# Substitutions in a nanobody against a bdelloid DUF4773 protein

The target was a DUF4773 domain-containing protein from Bdelloidea, and the sequence used may represent a single domain. The site examined was a largely hydrophobic surface formed by strands and a short stretch of loop.

Target sequence: MFYSLFFLITLSIATDLSYGMKPNWPGSYNVTPLCNQEMCCCLSGEVQVKEVAYFFMTISGKLAGQCNGLSTFFLPAMKPSTYSTKLPIVGVINLSEDSSTVTVESPIGTQCNGRAIRQ

The binder was a nanobody (VHH) of 119 residues.

Starting sequence: QVQLQESGGGLVQAGGSLRLSCAASGFTVSTYIMGWYRQAPGKEREFVAAILTDGSTLYADSVKGRFTISRDNAKNTVYLQMNSLKPEDTAVYYCAALTYTTKEALEYWGQGTQVTVSS

Backbone model:
């Protein structure tokens, strides 16, 4: 009898936490060493993700390495409702469960992968 | 100068239909992402529908199958056809236009039109 009530209480708490876990893409991120600038076009310095019109976002920041002379970038995107999204040409962009870390899985190879950590 | 003027709101019984119009000036609607958003009293503004520059459309889950966004380039106007209306659809509806430069996102908003759905 009392076992069933305790079980229902714990299930309700777990359900509420699960429902409240949503990705938080917007923010400022510092690029960490991962991408090989001798071989690849890499994120550098800071990356800004800004929310636009509630459900869109922009991604902007600096570049270094083999970028055909480009030193900055600006990319519009849909703001994902999930922790992963694929952007054409760029690759797969992942956000950690706590929304602290963004990684880029490059289509070129793992030597061109990127990582940035929320400030 | 960019301007957006919504029209077509009003009072309608549940199950009824309305068509909202958004007349644009100062830009060509086919070159912008055009969208409809809504805000009920005491709630945050939420996404309803968008039509992208390539003509593809996006809908919030709550309106899929009931609402249709469309674009008339000759009239420089975007429409939201709202069918099977529910009391939960009661809100101020806003037209929005979004474009991107090489460095920023630009967003423009109309003044809104009231939609009231009575049970």
């Amino acid at each position: 009898m009392f076992y069933s009530l305790f079980f229902l209480i714990t299930l309700s708490i777990a359900t509420d936490l699960s429902y409240g876990m949503k990705p938080n893409w917007p923010g400022s991120y510092n690029v960490t060493p991962l991408c090989n600038q001798e071989m690849c076009c890499c994120l550098s310095g800071e990356v800004q993700v800004k929310e636009v019109a509630y459900f869109f976002m922009t991604i902007s920041g600096k570049l270094a390495g083999q970028c055909n002379g480009l030193s900055t970038f600006f990319l519009p995107a849909m703001k994902p409702s999930t922790y992963s999204t694929k952007l054409p040409i760029v690759g797969v962009i992942n956000l950690s469960e706590d929304s602290s870390t963004v990684t880029v899985e490059s289509p070129i190879g793992t030597q061109c992968n990127g990582r940035a950590i929320r400030q | 100068q960019v301007q957006l003027q919504e029209s077509g709101g009003g009072l309608v019984q549940a199950g009824g239909s309305l068509r909202l119009s958004c007349a644009a000036s100062g830009f060509t609607v086919s070159t912008y992402i055009m969208g409809w958003y809504r805000q009920a009293p005491g709630k945050e503004r939420e996404f309803v529908a968008a039509i992208l520059t390539d003509g593809s459309t996006l809908y919030a889950d709550s309106v899929k199958g009931r609402f249709t966004i469309s674009r008339d380039n000759a009239k420089n106007t975007v429409y939201l056809q709202m069918n099977s209306l529910k009391p939960e659809d009661t809100a101020v509806y806003y037209c929005a236009a979004l474009t991107y430069t090489t460095k920023e996102a630009l967003e423009y908003w109309g003044q809104g039109t009231q939609v009231t759905v009575s049970s």

On the target, the site comprised strand residues Val52, Phe55, Phe56, Thr58, Phe74, Pro76 and Met78, with loop residues Ala53 and Tyr54. Numbering is sequential along each chain and follows no antibody scheme.

Every structure and effect on binding was computed rather than measured. Each variant was made from, and compared with, the current lead, meaning the best design so far. The first lead was the starting design, which could not be placed on the target with confidence.

## 1. E104Y

The E104Y variant was predicted to bind more weakly than the starting design. The substitution replaced an acidic side chain in the binder's CDR3 with an aromatic one. Neither design had a reliable pose, so contacts could not explain the decline.

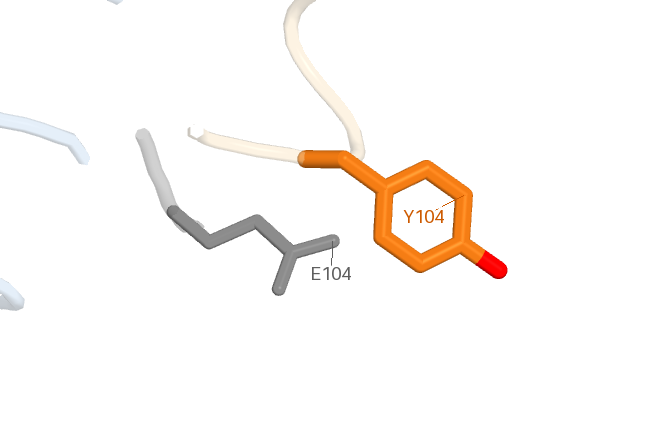
E104Y, with the old binder laid onto the new pose, the old side chain gray and the new orange; target residues, blue in other close-ups, are too distant to be drawn. Each close-up shows one of several predicted models, with close polar atoms joined by dashes; some don't hold up in repeat predictions, and the text doesn't count them.

## 2. A105L

With A105L on the binder, predicted binding went down. Leucine added hydrophobic bulk to CDR3, but the binding geometry remained uncertain and the cause unclear. The starting design stayed in the lead.

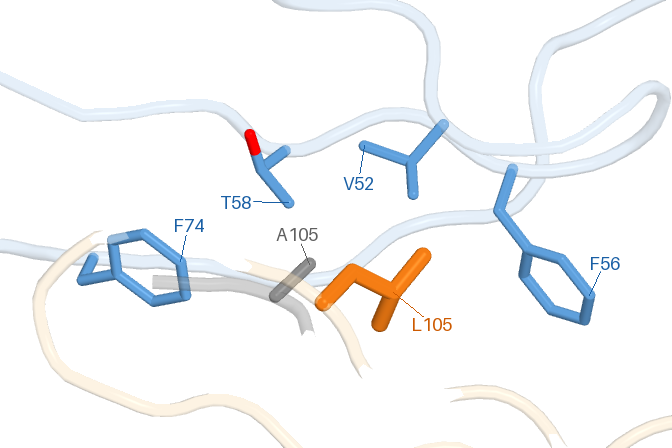
A105L with target residues Val52, Phe56, Thr58 and Phe74.

## 3. L58F

In the L58F variant, the modelled interaction was far stronger than in the starting design. The nanobody now took a defined pose, with Phe58 of its CDR2 against target Phe55 and Met78. An aromatic ring offers a broader face than leucine and pairs well with both another ring and methionine sulfur, which probably explained the gain. This variant became the current lead.

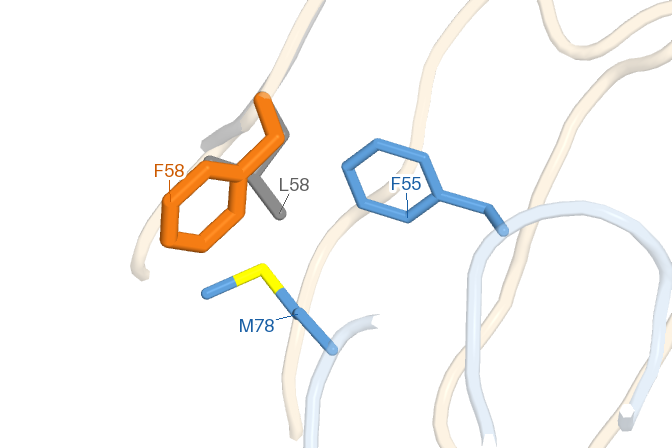
L58F with target residues Phe55 and Met78.

## 4. E107Q

The computed effect of E107Q was highly unfavorable for binding. In the lead, Glu107 of CDR3 lay against target Val52 and Ala53 and formed a hydrogen bond to the Ala53 backbone. Glutamine is similar in size but uncharged, and with it no reliable pose emerged, suggesting that the carboxylate mattered.

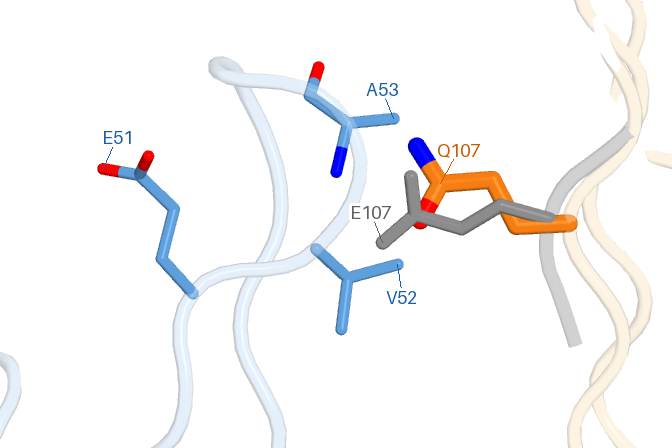
E107Q laid onto the earlier design's pose, with target Glu51, Val52 and Ala53.

## 5. Y100A

The Y100A variant was predicted to bind far more weakly than the current lead. Tyr100 of CDR3 had rested on target Thr58, Phe74 and Pro76. Alanine presumably could not span this patch, and the nanobody's placement became uncertain.

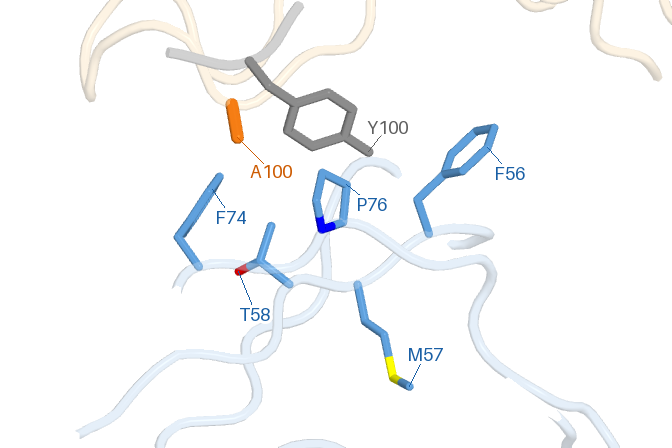
Y100A laid onto the earlier design's pose, with target residues including Thr58, Phe74 and Pro76.

## 6. F58M

F58M on the binder sent predicted binding sharply down. The ring that had met target Phe55 and Met78 was gone, and so was the defined pose. Methionine is hydrophobic but flexible, so hydrophobicity alone appeared insufficient here.

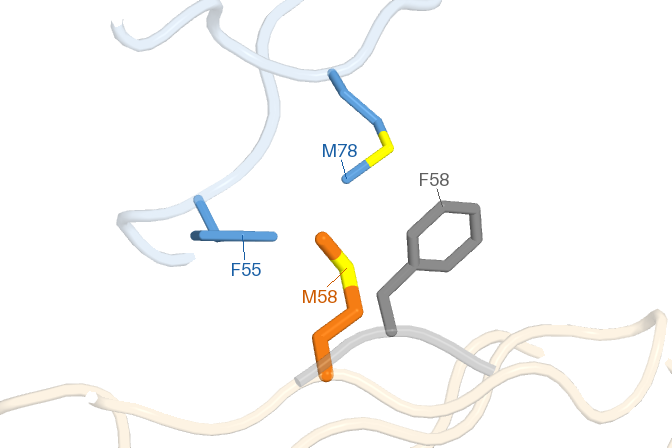
F58M with target residues Phe55 and Met78.

## 7. E107M

In the E107M variant, the modelled association was far weaker than in the current lead. Methionine might seem suited to target Val52 and Ala53, but it lacks glutamate's charge and is a poor hydrogen-bond partner. The variant had no dependable pose, and Glu107 was retained.

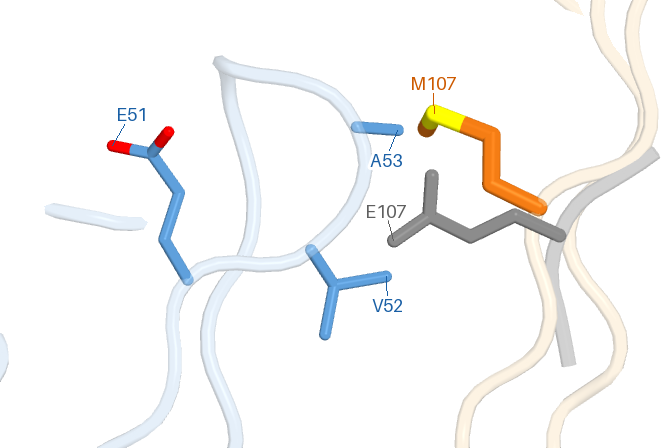
E107M laid onto the earlier design's pose, with target Glu51, Val52 and Ala53.

## 8. Y100L

Y100L had a strongly unfavorable effect on predicted binding. Where the binder's tyrosine had covered target Thr58, Phe74 and Pro76, leucine gave no trustworthy arrangement. A branched aliphatic side chain apparently could not stand in for a flat ring.

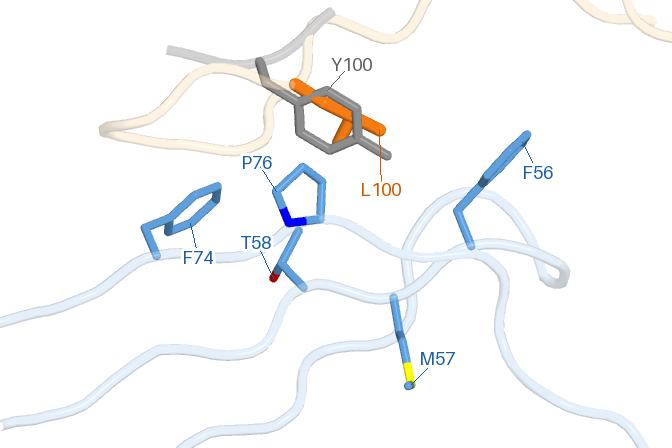
Y100L with target residues Phe56, Met57, Thr58, Phe74 and Pro76.

## 9. Y100F

The Y100F variant was predicted to bind more strongly than the current lead. Phenylalanine preserved the contacts with target Thr58, Phe74 and Pro76, and this mostly nonpolar patch may have preferred a ring without a hydroxyl group.

Elsewhere, binder Glu107 lost its packing and backbone hydrogen bond with target Ala53, so that bond seemed dispensable. The new lead carried L58F + Y100F.

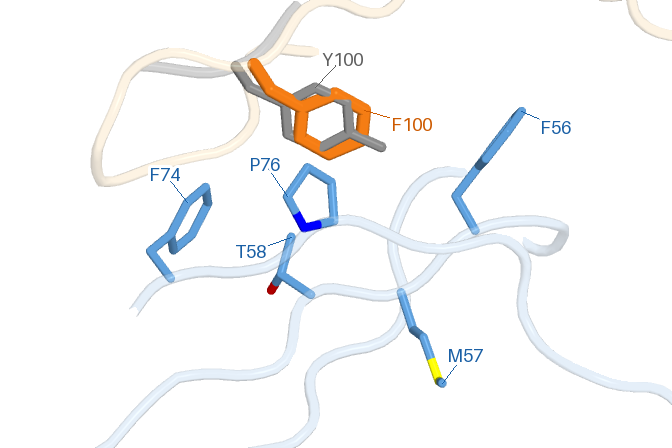
Y100F with target residues Phe56, Met57, Thr58, Phe74 and Pro76.

## 10. T101W

With T101W on the binder, computed binding fell steeply. Thr101 of CDR3 had only grazed target Phe74, and the tryptophan variant could not be placed reliably. The bulky indole may have disturbed the loop that presented Phe100.

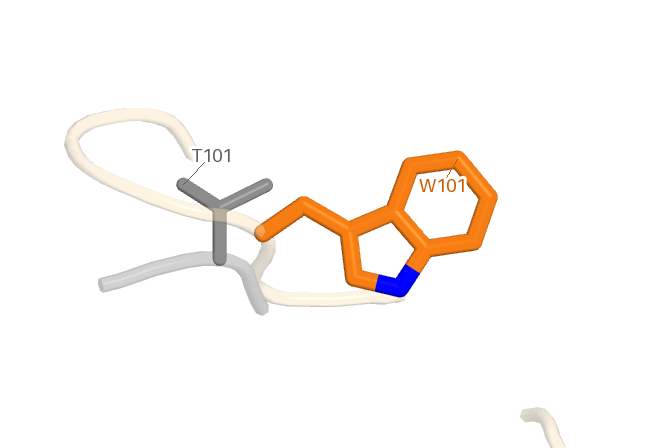
T101W laid onto the earlier design's pose, with no target residue near enough to be drawn.

## 11. F100Q

In the F100Q variant, the predicted interaction was much weaker than in the current lead. A polar amide replaced the binder's ring over target Thr58, Phe74 and Pro76, and the pose became uncertain. This was consistent with a need for aromatic packing there.

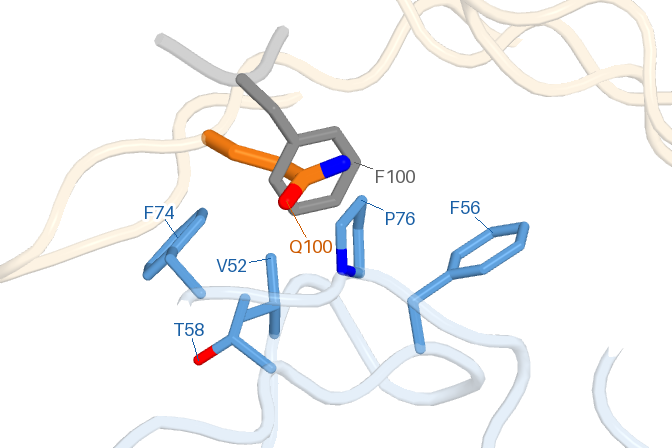
F100Q with target residues Val52, Phe56, Thr58, Phe74 and Pro76.

## 12. K103T

The computed effect of K103T was about neutral for binding. Both lysine and threonine at this CDR3 position made only glancing contact with target Phe74, which probably explained the tolerance. Binder Glu107 regained its packing against target Ala53 without evident benefit, and the substitution was not carried forward.

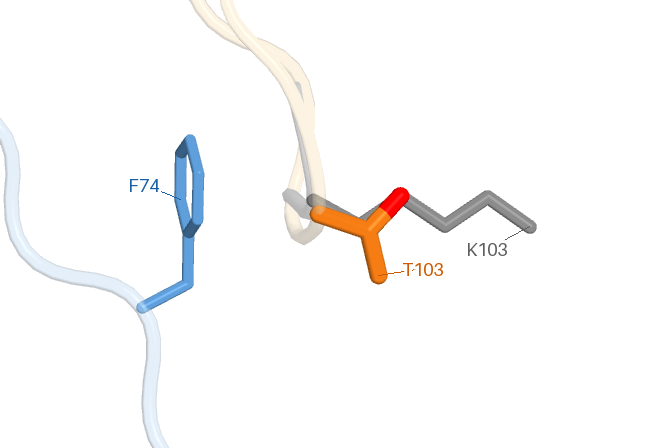
K103T with target residue Phe74.

## 13. E107W

The E107W variant was expected to bind more weakly than the current lead. Tryptophan packed against target Val52 and Ala53, which glutamate had merely brushed. Binder Phe47 also gained contact with target Tyr54, as did binder Ala50 and Leu52 with target Phe55.

However, Tyr37 of the nanobody framework lost its hydrogen bond to the target's Ala53 backbone and its packing against Ala53 and Tyr54. These losses may have outweighed the added hydrophobic contact.

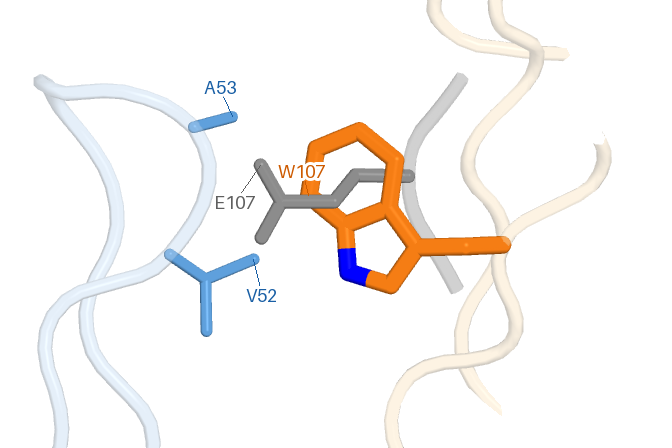
E107W with target residues Val52 and Ala53.

## 14. L98I

L98I on the binder raised predicted binding. Leu98 of CDR3 had lain against target Val52 and Phe56, whereas Ile98 met Ala53, and binder Phe100 gained contact with Val52. Isoleucine has the same volume as leucine but branches closer to the backbone, which may have let the two binder residues fit this surface better. The lead became L58F + L98I + Y100F.

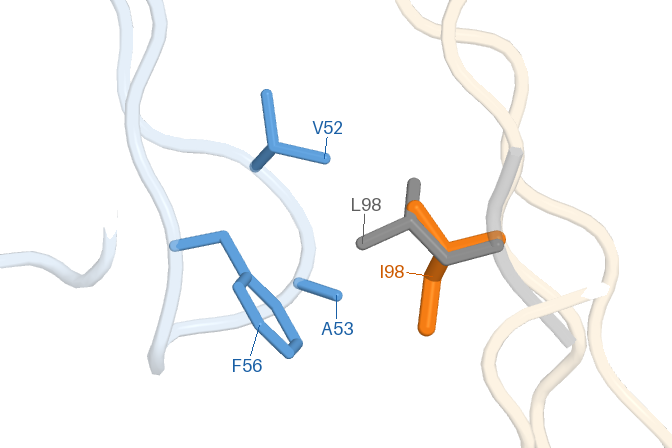
L98I with target residues Val52, Ala53 and Phe56.

## 15. F100N

In the F100N variant, the modelled hold on the target was far weaker than in the current lead. Binder Phe100 had bridged target Val52, Thr58 and Pro76. Asparagine was probably too short and polar to do the same, and no convincing pose remained.

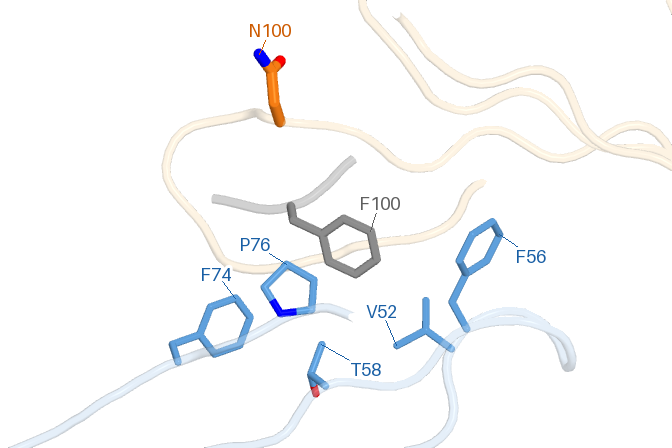
F100N laid onto the earlier design's pose, with target residues including Val52, Thr58 and Pro76.

## 16. F58L

F58L, a return to the starting residue, was unfavorable for predicted binding. Leucine kept contact with target Phe55 but no longer reached Met78, and binder Leu52 lost contact with target Phe56. The ring's greater reach thus seemed to matter. Unlike the starting design, this variant had a defined pose, suggesting that Ile98 and Phe100 together helped to sustain it.

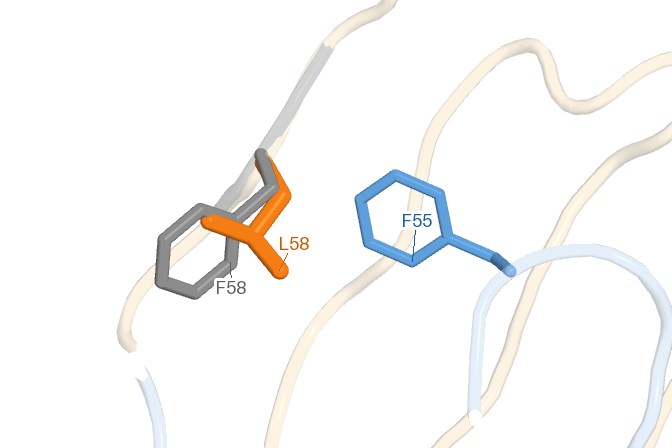
F58L, with the old binder laid onto the new pose, beside target Phe55.

## 17. E107F

The E107F variant was predicted to bind far more weakly than the current lead. Binder Glu107 had touched target Val52 and Ala53 only lightly, yet phenylalanine left the pose unresolved. Such slight contacts did not explain the loss. Every replacement tried here removed a negative charge, so an electrostatic or loop-shaping role was possible.

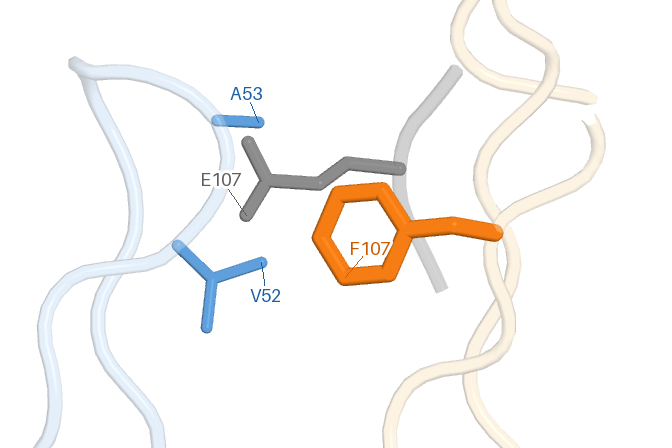
E107F with target residues Val52 and Ala53.

## The final design and the target's preferences

The best design of the series was L58F + L98I + Y100F. It was predicted to bind far more strongly than the starting design, although its interface was modelled with only moderate confidence.

Final sequence: QVQLQESGGGLVQAGGSLRLSCAASGFTVSTYIMGWYRQAPGKEREFVAAILTDGSTFYADSVKGRFTISRDNAKNTVYLQMNSLKPEDTAVYYCAAITFTTKEALEYWGQGTQVTVSS

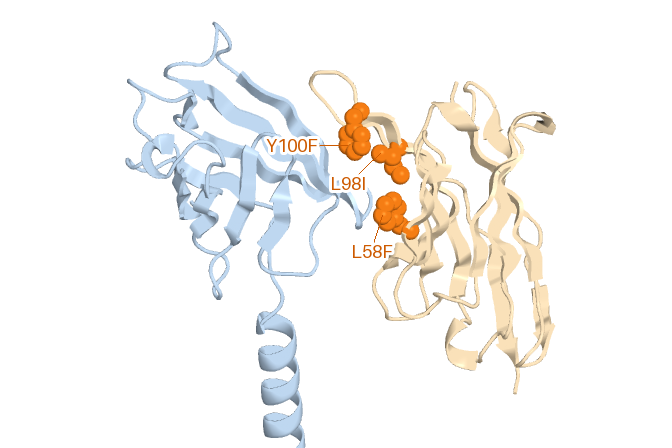
The whole final complex, with the target pale blue, the binder pale orange and the side chains that differ from the start as orange spheres.

The predictions favored hydrophobic side chains of particular shapes at three binder positions. At 58, phenylalanine spanned target Phe55 and Met78 and outperformed leucine and methionine. At 100, phenylalanine covered target Val52, Thr58 and Pro76; tyrosine was second best, while alanine, leucine and the amides fared far worse. At 98, isoleucine against target Ala53 was preferred to leucine.

Positions that were never varied completed the modelled interface. Binder Ile33 and Leu52 met target Phe56, and binder Phe47 met Phe55. Framework Tyr37, Arg45 and Trp109 surrounded the target's Ala53–Tyr54 loop, with Tyr37 hydrogen-bonding to its backbone.

The predictions also favored keeping glutamate at binder position 107, while threonine was tolerated at 103. They argued against the bulkier residues tried at 101, 104 and 105, and against adding hydrophobic contact at the expense of Tyr37's hold on the target loop.